The starting design was an antibody Fv that sat against a largely helical face of a phage tail assembly chaperone from Veillonellaceae. All structures and binding outcomes described here were computed, not measured.

Target sequence: MEQSLSGFMREDFLKKEVVTYIASKKFKDEQGEPISWEIQVLSNKEVQKIIDRNTKLSPMNGAVKQYKKELNSERVYLEMALKAIIYPNLNDEQLQRFYGTIGAEDTLKAMLNPGELTDLMLAVQEACGYNVGMKEEIKHVKNC

Starting design: VH: EVKLQESGPSLVKPSQTLSLTCSVTGDSRRIYVWSWIRQFPGNRLEYMGFVSISGDTLYNPSLKSRISITRDTSKNQYYLDLNSVTTEDTAVYYCANQRPTYWGQGTTVTVSS VL: DIELTQSPATLSVTPGNSVSISCRASQSLELMFGYHLLFWYQQKSHESPRLLIKYATTLLSGIPSRFSGSGSGTDFTLSINSVETEDLAVYFCQQGLEFLRTFGGGTKLEIK

Co-folded model of the target and the binder:
């Protein structure tokens, strides 16, 4: 047992990539510059959990004991975005009180118009390399 | 503001590897997909593929095992390698981001003996 | 992959007249909220493409208001009202629904 696994076990391998992203130009800092949001790249495990809870079995028309998986793609896009946003903290009670909302989803929808929200959801998909709404296969390539 | 700039040879011989570099300046943290697009004589655009910040790649099936897209985050650069070129690979090559919304200015590559 | 069929291939127009360019997708480009992942680009001679319209209808900041986009599902249109000589370019549609982006074949707008 002399082969070391240390080359596979650096602490930085557990860190998620974080992307800065301007979700809306209306949110400005004290210098008048648009505030960058911080968006983390989700792990394969996190994405799979979101997919699994938004997938259900449905009977095929006229087919006995035949089922198909139905994926709620819009829900997966939204849940991935909610999980990926680390700044602003959408679960912050002061932020939610300001928008008069309960929970991260309602807060996000109050902060962004539909176009901005769509753009953000697509950005999360692109950053994660995962297109839930399309049956694309993407090879995972590690550059370690 | 983000700027993308292609560099590399303008002439490549058939059967050789075309290697291009994209240099990214400005706020590069807003780029999370690094892609290559080419434009043939006659204006047709072809999306060649990308590498994402997660390390995933997607390559156009028409290019299959001939294409490789890689990045060097320490240099703010990413690269296109296209193997075994033919005269049909003569095009203007653009580096671009995820949508794309940012494009480089393009570099003309001619494949000729 | 998603094929985009763009027509016509060439338009010739007198300045001040209006034109329409068609883009047809092989499948619906709708994602959610009525947004369609269809984009329009302008490419002038010796330049890289410039994004004019995102999500089929949303005009980008700094683009003249004579440009507009319309359509839904699989059928989309770029309209240029009162064409100006500076609009001489090739126009492309592009789909953003699949990660493998695809482009229409382009429409060359010529000024008489």
């Amino acid at each position: 047992m002399e082969q070391s696994l240390s080359g596979f076990m650096r602490e930085d391998f557990l860190k998620k990539e974080v992307v800065t992203y301007i979700a809306s130009k209306k949110f400005k800092d004290e210098q008048g510059e648009p505030i960058s949001w911080e968006i983390q790249v989700l792990s394969n495990k996190e994405v799979q959990k979101i997919i699994d809870r938004n997938t259900k079995l449905s009977p095929m028309n006229g087919a006995v004991k035949q089922y198909k998986k139905e994926l709620n793609s819009e829900r997966v896009y939204l849940e991935m975005a909610l999980k990926a946003i680390i700044y602003p903290n959408l679960n912050d009670e002061q932020l939610q009180r300001f928008y008069g909302t309960i929970g991260a989803e309602d807060t996000l929808k109050a902060m962004l118009n539909p176009g901005e929200l769509t753009d953000l959801m697509l950005a999360v998909q692109e950053a994660c390399g995962y297109n839930v709404g399309m049956k694309e296969e993407i090879k995972h390539v590690k550059n370690c | 503001e983000v700027k993308l700039q292609e560099s590399g040879p303008s002439l490549v011989k058939p059967s050789q590897t075309l290697s291009l570099t994209c240099s990214v300046t400005g706020d590069s943290r807003r780029i999370y997909v690094w892609s290559w697009i080419r434009q043939f004589p006659g204006n047709r655009l072809e999306y060649m593929g990308f590498v994402s910040i997660s390390g995933d790649t997607l390559y156009n099936p028409s290019l299959k095992s001939r294409i490789s897209i890689t990045r060097d985050t320490s240099k703010n650069q990413y690269y296109l390698d296209l193997n075994s070129v033919t005269t049909e690979d003569t095009a203007v090559y653009y580096c671009a981001n995820q949508r794309p919304t940012y494009w480089g200015q393009g570099t003309t590559v001619t494949v000729s003996s | 992959d998603i094929e985009l069929t763009q027509s016509p291939a060439t338009l010739s127009v007198t300045p001040g007249n209006s034109v329409s360019i068609s883009c047809r997708a092989s499948q619906s480009l709708e994602l959610m909220f009525g947004y369609h992942l269809l984009f329009w680009y302008q490419q002038k001679s010796h330049e890289s493409p410039r994004l004019l319209i995102k999500y089929a209808t949303t005009l980008l900041s700094g683009i003249p208001s004579r440009f507009s986009g319309s359509g839904s599902g699989t059928d989309f249109t770029l309209s240029i009202n009162s064409v100006e000589t500076e609009d001489l370019a090739v126009y492309f549609c592009q789909q953003g629904l699949e990660f493998l982006r695809t482009f229409g074949g382009g429409t060359k707008l010529e000024i008489k």

Binder residues carry the prefix H: (heavy) or L: (light), target residues carry none, and numbering is sequential along each chain. CDR-L1 laid hydrophobic side chains against Tyr77 and the helix from Pro114 to Leu122. H:Arg99 formed salt bridges with Asp119 and Glu126, and L:Arg101 also paired with Glu126. On the flanks, CDR-H1 met the strand around Val19, and L:Phe99 reached the loop from Gly129 to Asn131. Each step was compared with the baseline, the best design up to that point.

Step 1 introduced H:R99K at the arginine that bridged Asp119 and Glu126 and hydrogen-bonded to the Asp119 backbone. The predicted interaction was essentially undisturbed, and the mutation was not carried forward. Lysine kept only the packing against Glu126, suggesting that arginine's particular polar bonds were dispensable, at least while a positive charge remained.

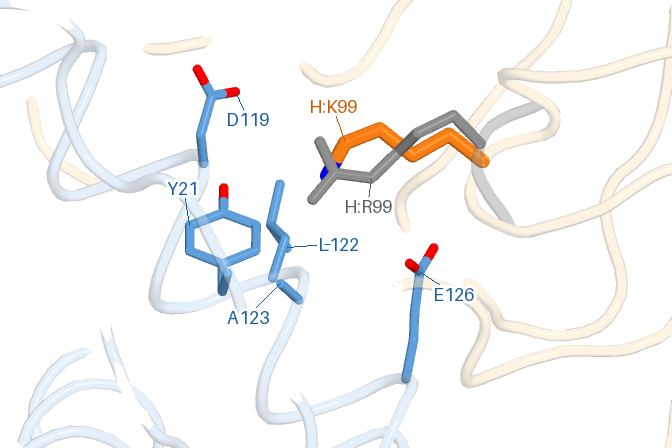
H:R99K near Asp119 and Glu126, with the old side chain gray, the new one orange and target residues blue. These views use one predicted model apiece and draw its polar contacts as dashes; the text goes by what most predictions agree on, which may be fewer bonds.

Step 2 tested H:T57W + H:L58Y + L:Y55G. Neither heavy-chain residue had a steady target contact, whereas L:Tyr55 lay against Thr118, Asp119 and Leu122 and hydrogen-bonded to Asp119. The combination greatly lowered predicted affinity and was discarded. The variant could not be placed reliably on the target. Loss of the L:Tyr55 ring was a plausible cause, although the bulkier CDR-H2 residues may have contributed.

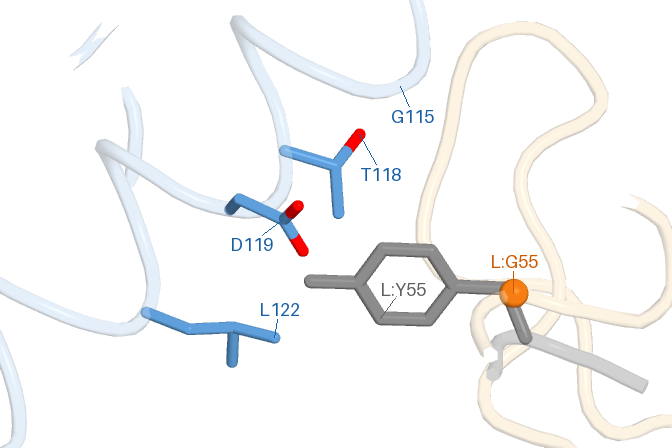
L:Y55G with Thr118, Asp119 and Leu122.

Step 3 made L:L31F at a leucine touching Tyr77 and Leu122. Predicted affinity went up, and the variant became the baseline. Phenylalanine packed against Tyr77 and Thr118, where its broad ring probably suited the neighboring aromatic surface. Elsewhere, H:Arg30 gained a hydrogen bond to Thr20, while H:Arg99 lost its Asp119 salt bridge and L:Tyr35 its Pro114 contact.

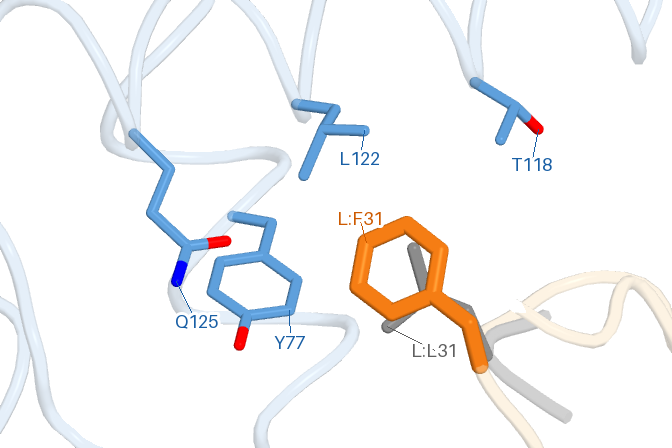
L:L31F with Tyr77, Thr118 and Leu122.

Step 4, H:R29I, replaced an arginine that rested on Thr20 and shared a backbone hydrogen bond with it. Owing to this mutation, the modelled interaction was severely undermined, and the baseline stood. No dependable binding mode emerged. A backbone bond does not require arginine, so the contacts did not fully explain the loss; β-branched isoleucine may have distorted the loop.

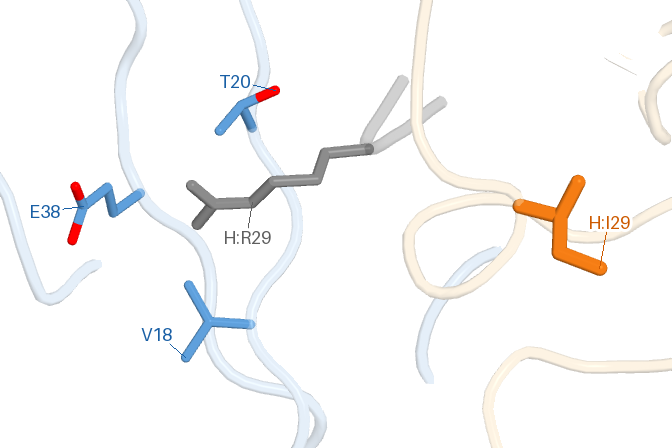
H:R29I laid onto the earlier design's pose, with Val18, Thr20 and Glu38.

Step 5 combined H:D27T + H:R99F + L:Y55K. H:Asp27 grazed Thr20, H:Arg99 engaged Asp119, Leu122 and Glu126, and L:Tyr55 covered Thr118, Asp119 and Leu122. These mutations sharply lowered computed affinity and were dropped. The binder's placement became uncertain. Removing a positive charge beside Glu126 or a ring beside Leu122 could each have been costly.

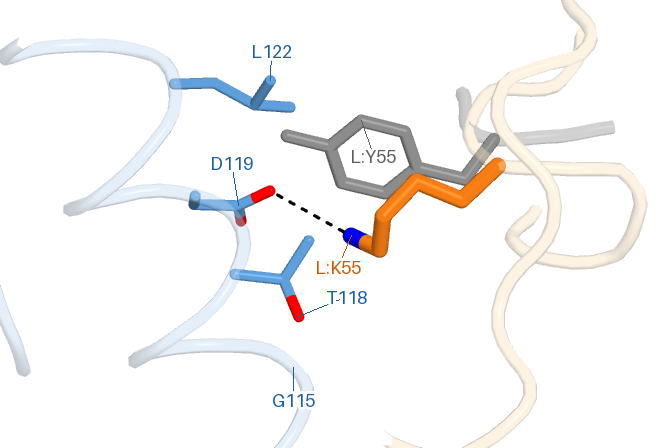
L:Y55K with Thr118, Asp119 and Leu122.

Step 6, H:R29Y + H:Y32I, altered the arginine on Thr20 and a tyrosine spanning Val19, Ala123, Glu126 and Ala127. Predicted affinity went down, leaving the baseline unchanged. The binder shifted, with H:Tyr29 on Ile22 and H:Ile32 on Tyr21 and Ala127, and H:Arg30 lost its hydrogen bonds to Thr20 and Ser36. Isoleucine may have been too short to span strand and helix as tyrosine had, though either mutation could have caused the shift.

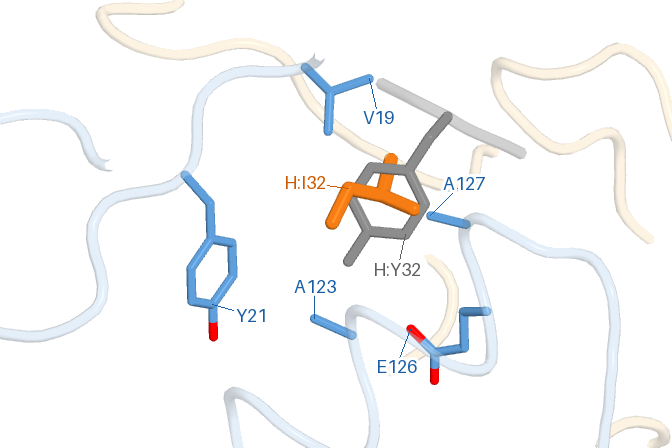
H:Y32I with Val19, Tyr21, Glu126 and Ala127.

Step 7 applied H:V33M + L:Y55F to a valine that only brushed Glu126 and the tyrosine on Thr118, Asp119 and Leu122. With this pair the predicted interaction was reinforced, and both mutations entered the baseline. H:Met33 packed against Glu126, while L:Phe55 stayed on Asp119 and Leu122 without the hydrogen bond. H:Asp27 and H:Tyr32 gained hydrogen bonds to Thr20. Methionine's reach may have helped, and the ring at L:55 appeared to matter more than its hydroxyl.

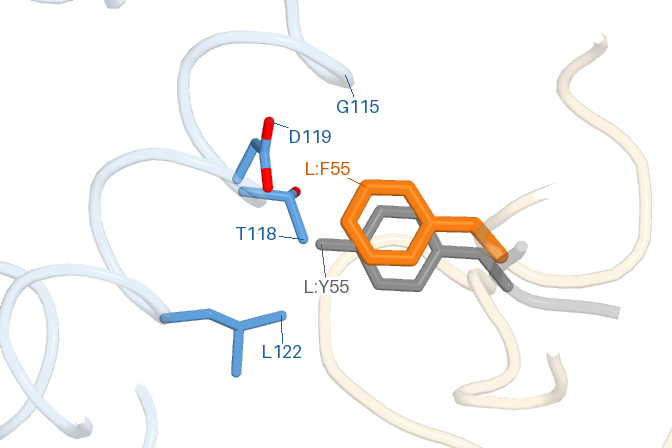
L:Y55F with Thr118, Asp119 and Leu122.

Step 8 introduced H:R30N + H:S52N + H:I53V. H:Arg30 touched Ile22, H:Ser52 had no persistent partner, and H:Ile53 met Glu17, Val41 and Ala127. The effect was to lower expected affinity, and the set was not kept. H:Asn30 contacted Tyr21 and bonded to the Ile22 backbone, H:Asn52 stayed unengaged, and H:Val53 merely skimmed the surface. This looser packing, and the loss of the backbone bond between H:Arg29 and Thr20, probably contributed.

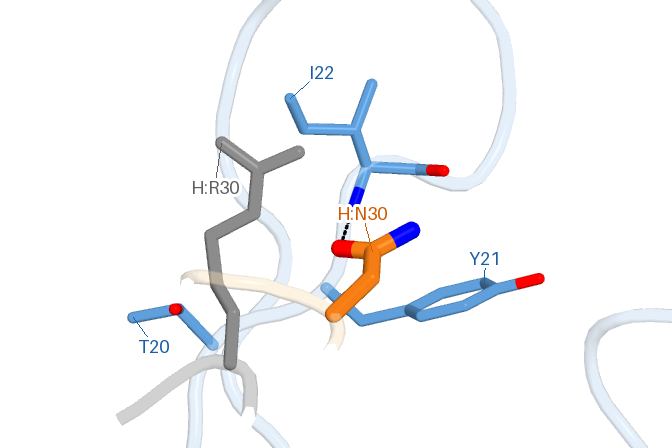
H:R30N with Thr20, Tyr21 and Ile22.

Step 9, H:I53V + L:F33M, changed the same isoleucine and a phenylalanine resting on Met121. Predicted affinity fell steeply, so the baseline was retained. H:Val53 made only glancing contact with Glu17 and Val19, as did L:Met33 with Glu74 and Pro114. Loosening separate parts of the interface at once may explain the size of the drop.

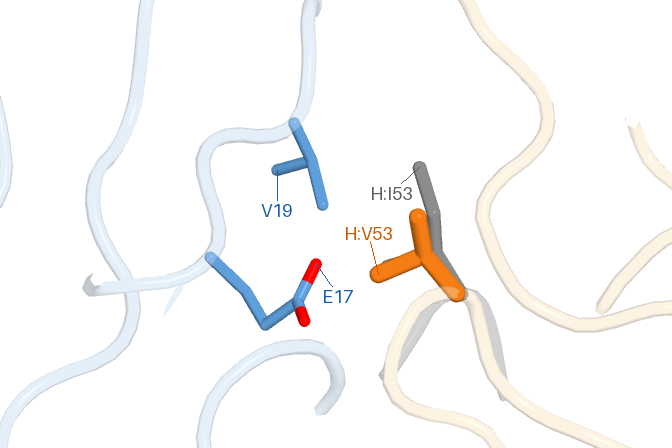
H:I53V with Glu17 and Val19, the old binder laid onto the new pose.

Step 10 tested L:M32V + L:F33M + L:F99L. L:Met32 touched Glu74, Tyr77 and Met121, L:Phe33 touched Met121, and L:Phe99 lay on Gly129 and Tyr130. Through these mutations the computed interaction was reinforced, and all three joined the baseline. L:Val32 added Thr118 to its predecessor's contacts, and L:Met33 settled on Pro114 and Leu117. L:Leu99 packed against Glu126, Gly129, Tyr130, Asn131 and Val141, its backbone bonding to Asn131. H:Asp56 gained a salt bridge to Lys142, and H:Leu58 reached Val141. Smaller hydrophobic side chains may have allowed closer seating. Since L:F33M was tolerated here, the step 9 loss probably reflected H:I53V or that particular pairing.

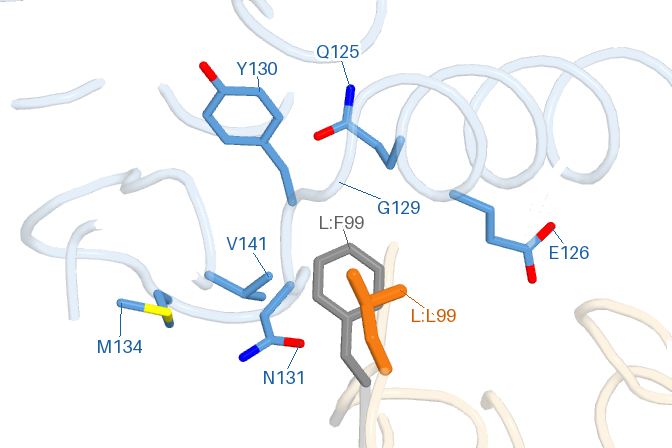
L:F99L with Glu126, Gly129, Tyr130, Asn131 and Val141.

Step 11 made L:L37E at a leucine packed against Leu122. This greatly lowered predicted affinity and was rejected. No reliable arrangement of the complex was found, probably because a carboxylate is costly to bury against a hydrophobic residue on an already acidic helix.

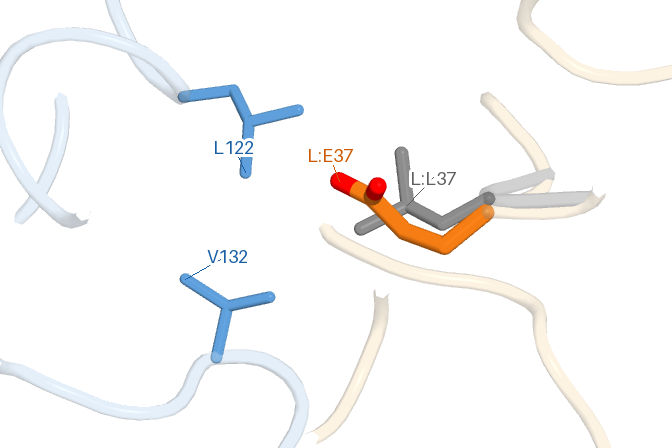
L:L37E laid onto the earlier design's pose, with Leu122 and Val132.

Step 12 combined L:Y35F + L:L37Y + L:L99I. L:Tyr35 covered Pro114, Gly115 and Thr118 and bonded to the Gly115 backbone, L:Leu37 touched Leu122, and L:Leu99 fitted against the loop around Tyr130. Predicted affinity went far down, and the baseline held. The binding mode was unresolved. A lost hydroxyl, crowding at Leu122 and altered branching at L:99 were all possible causes.

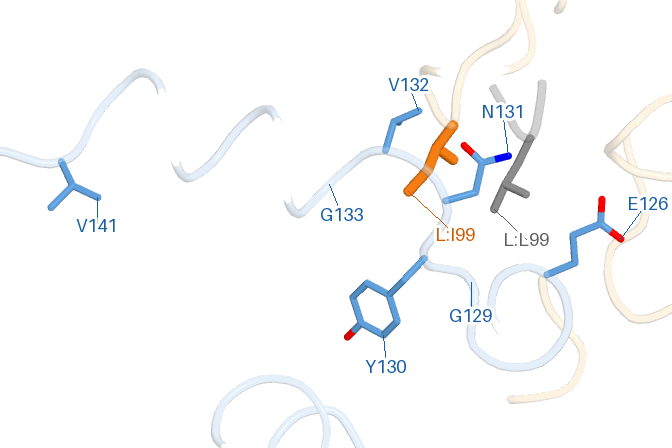
L:L99I with Glu126, Tyr130, Asn131 and Val141.

Step 13, H:Y32F + L:V32E, changed the tyrosine on Val19, Glu126 and Ala127 and the valine on Glu74, Tyr77, Thr118 and Met121. Due to this pair, the modelled interaction was badly undermined, and neither mutation was kept. The complex could not be modelled with confidence. A glutamate in a largely hydrophobic site beside Glu74 seemed the likelier cause, but removal of the hydroxyl was not tested alone.

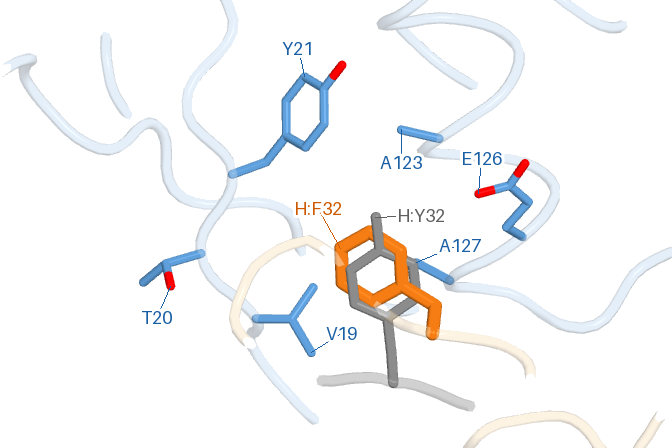
H:Y32F with Val19, Thr20, Glu126 and Ala127.

Step 14 introduced H:R30Y + L:K54F. H:Arg30 hydrogen-bonded to Thr20 and Ser36 and touched Ile22, while the framework residue L:Lys54 formed a salt bridge with Asp119. Together the mutations lowered predicted affinity drastically and were discarded. The variant had no well-defined position on the target, plausibly because aromatic rings could not reproduce the polar contacts of these flexible, basic side chains.

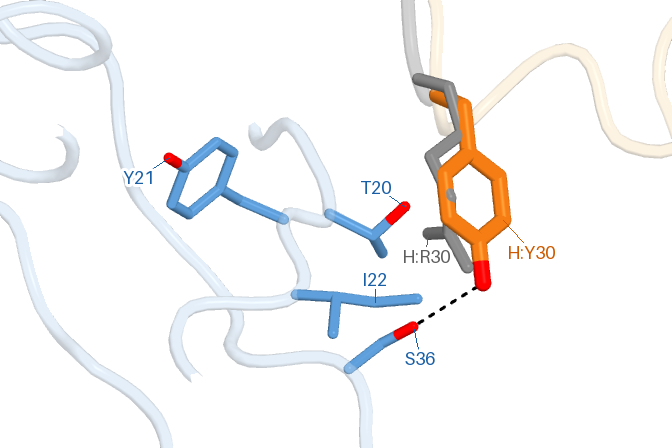
H:R30Y with Thr20, Ile22 and Ser36.

The best design was the step 10 variant, carrying H:V33M + L:L31F + L:M32V + L:F33M + L:Y55F + L:F99L. It was predicted to bind far better than the starting design, with a confidently modelled interface.

Final design: VH: EVKLQESGPSLVKPSQTLSLTCSVTGDSRRIYMWSWIRQFPGNRLEYMGFVSISGDTLYNPSLKSRISITRDTSKNQYYLDLNSVTTEDTAVYYCANQRPTYWGQGTTVTVSS VL: DIELTQSPATLSVTPGNSVSISCRASQSLEFVMGYHLLFWYQQKSHESPRLLIKFATTLLSGIPSRFSGSGSGTDFTLSINSVETEDLAVYFCQQGLELLRTFGGGTKLEIK

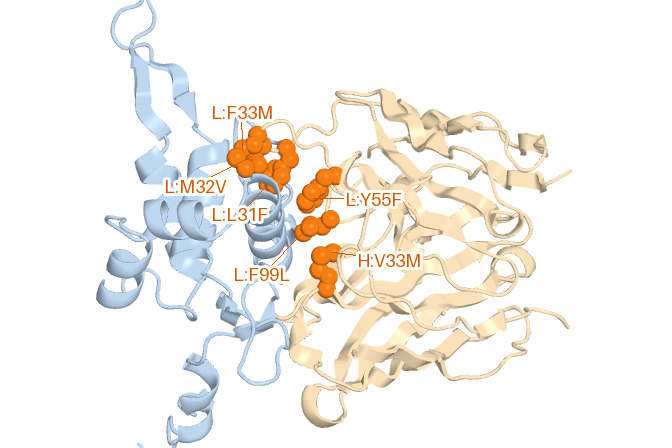
The final complex, with the target pale blue, the binder pale orange and side chains that differ from the start as orange spheres.

Overall, the predictions favored closely fitted hydrophobic side chains against Tyr77 and the Pro114–Leu122 surface: phenylalanine at L:31, the only gain isolated by a single mutation, along with a nonpolar residue at L:32, leucine at L:37 and an aromatic ring at L:55. Leucine at L:99 suited the loop around Tyr130. The acidic Asp119 and Glu126 were met by positive charges at H:99, L:54 and L:101, with lysine tolerated at H:99. The stretch from Glu17 to Ile22 was best served by retaining H:Arg29, H:Arg30, H:Tyr32 and H:Ile53. The predictions disfavored glutamate at L:37 and isoleucine at H:29. Less directly, from combined mutations, they also argued against an acid at L:32, removing the L:55 ring, shortening H:Ile53, and replacing basic interface residues with aromatic ones.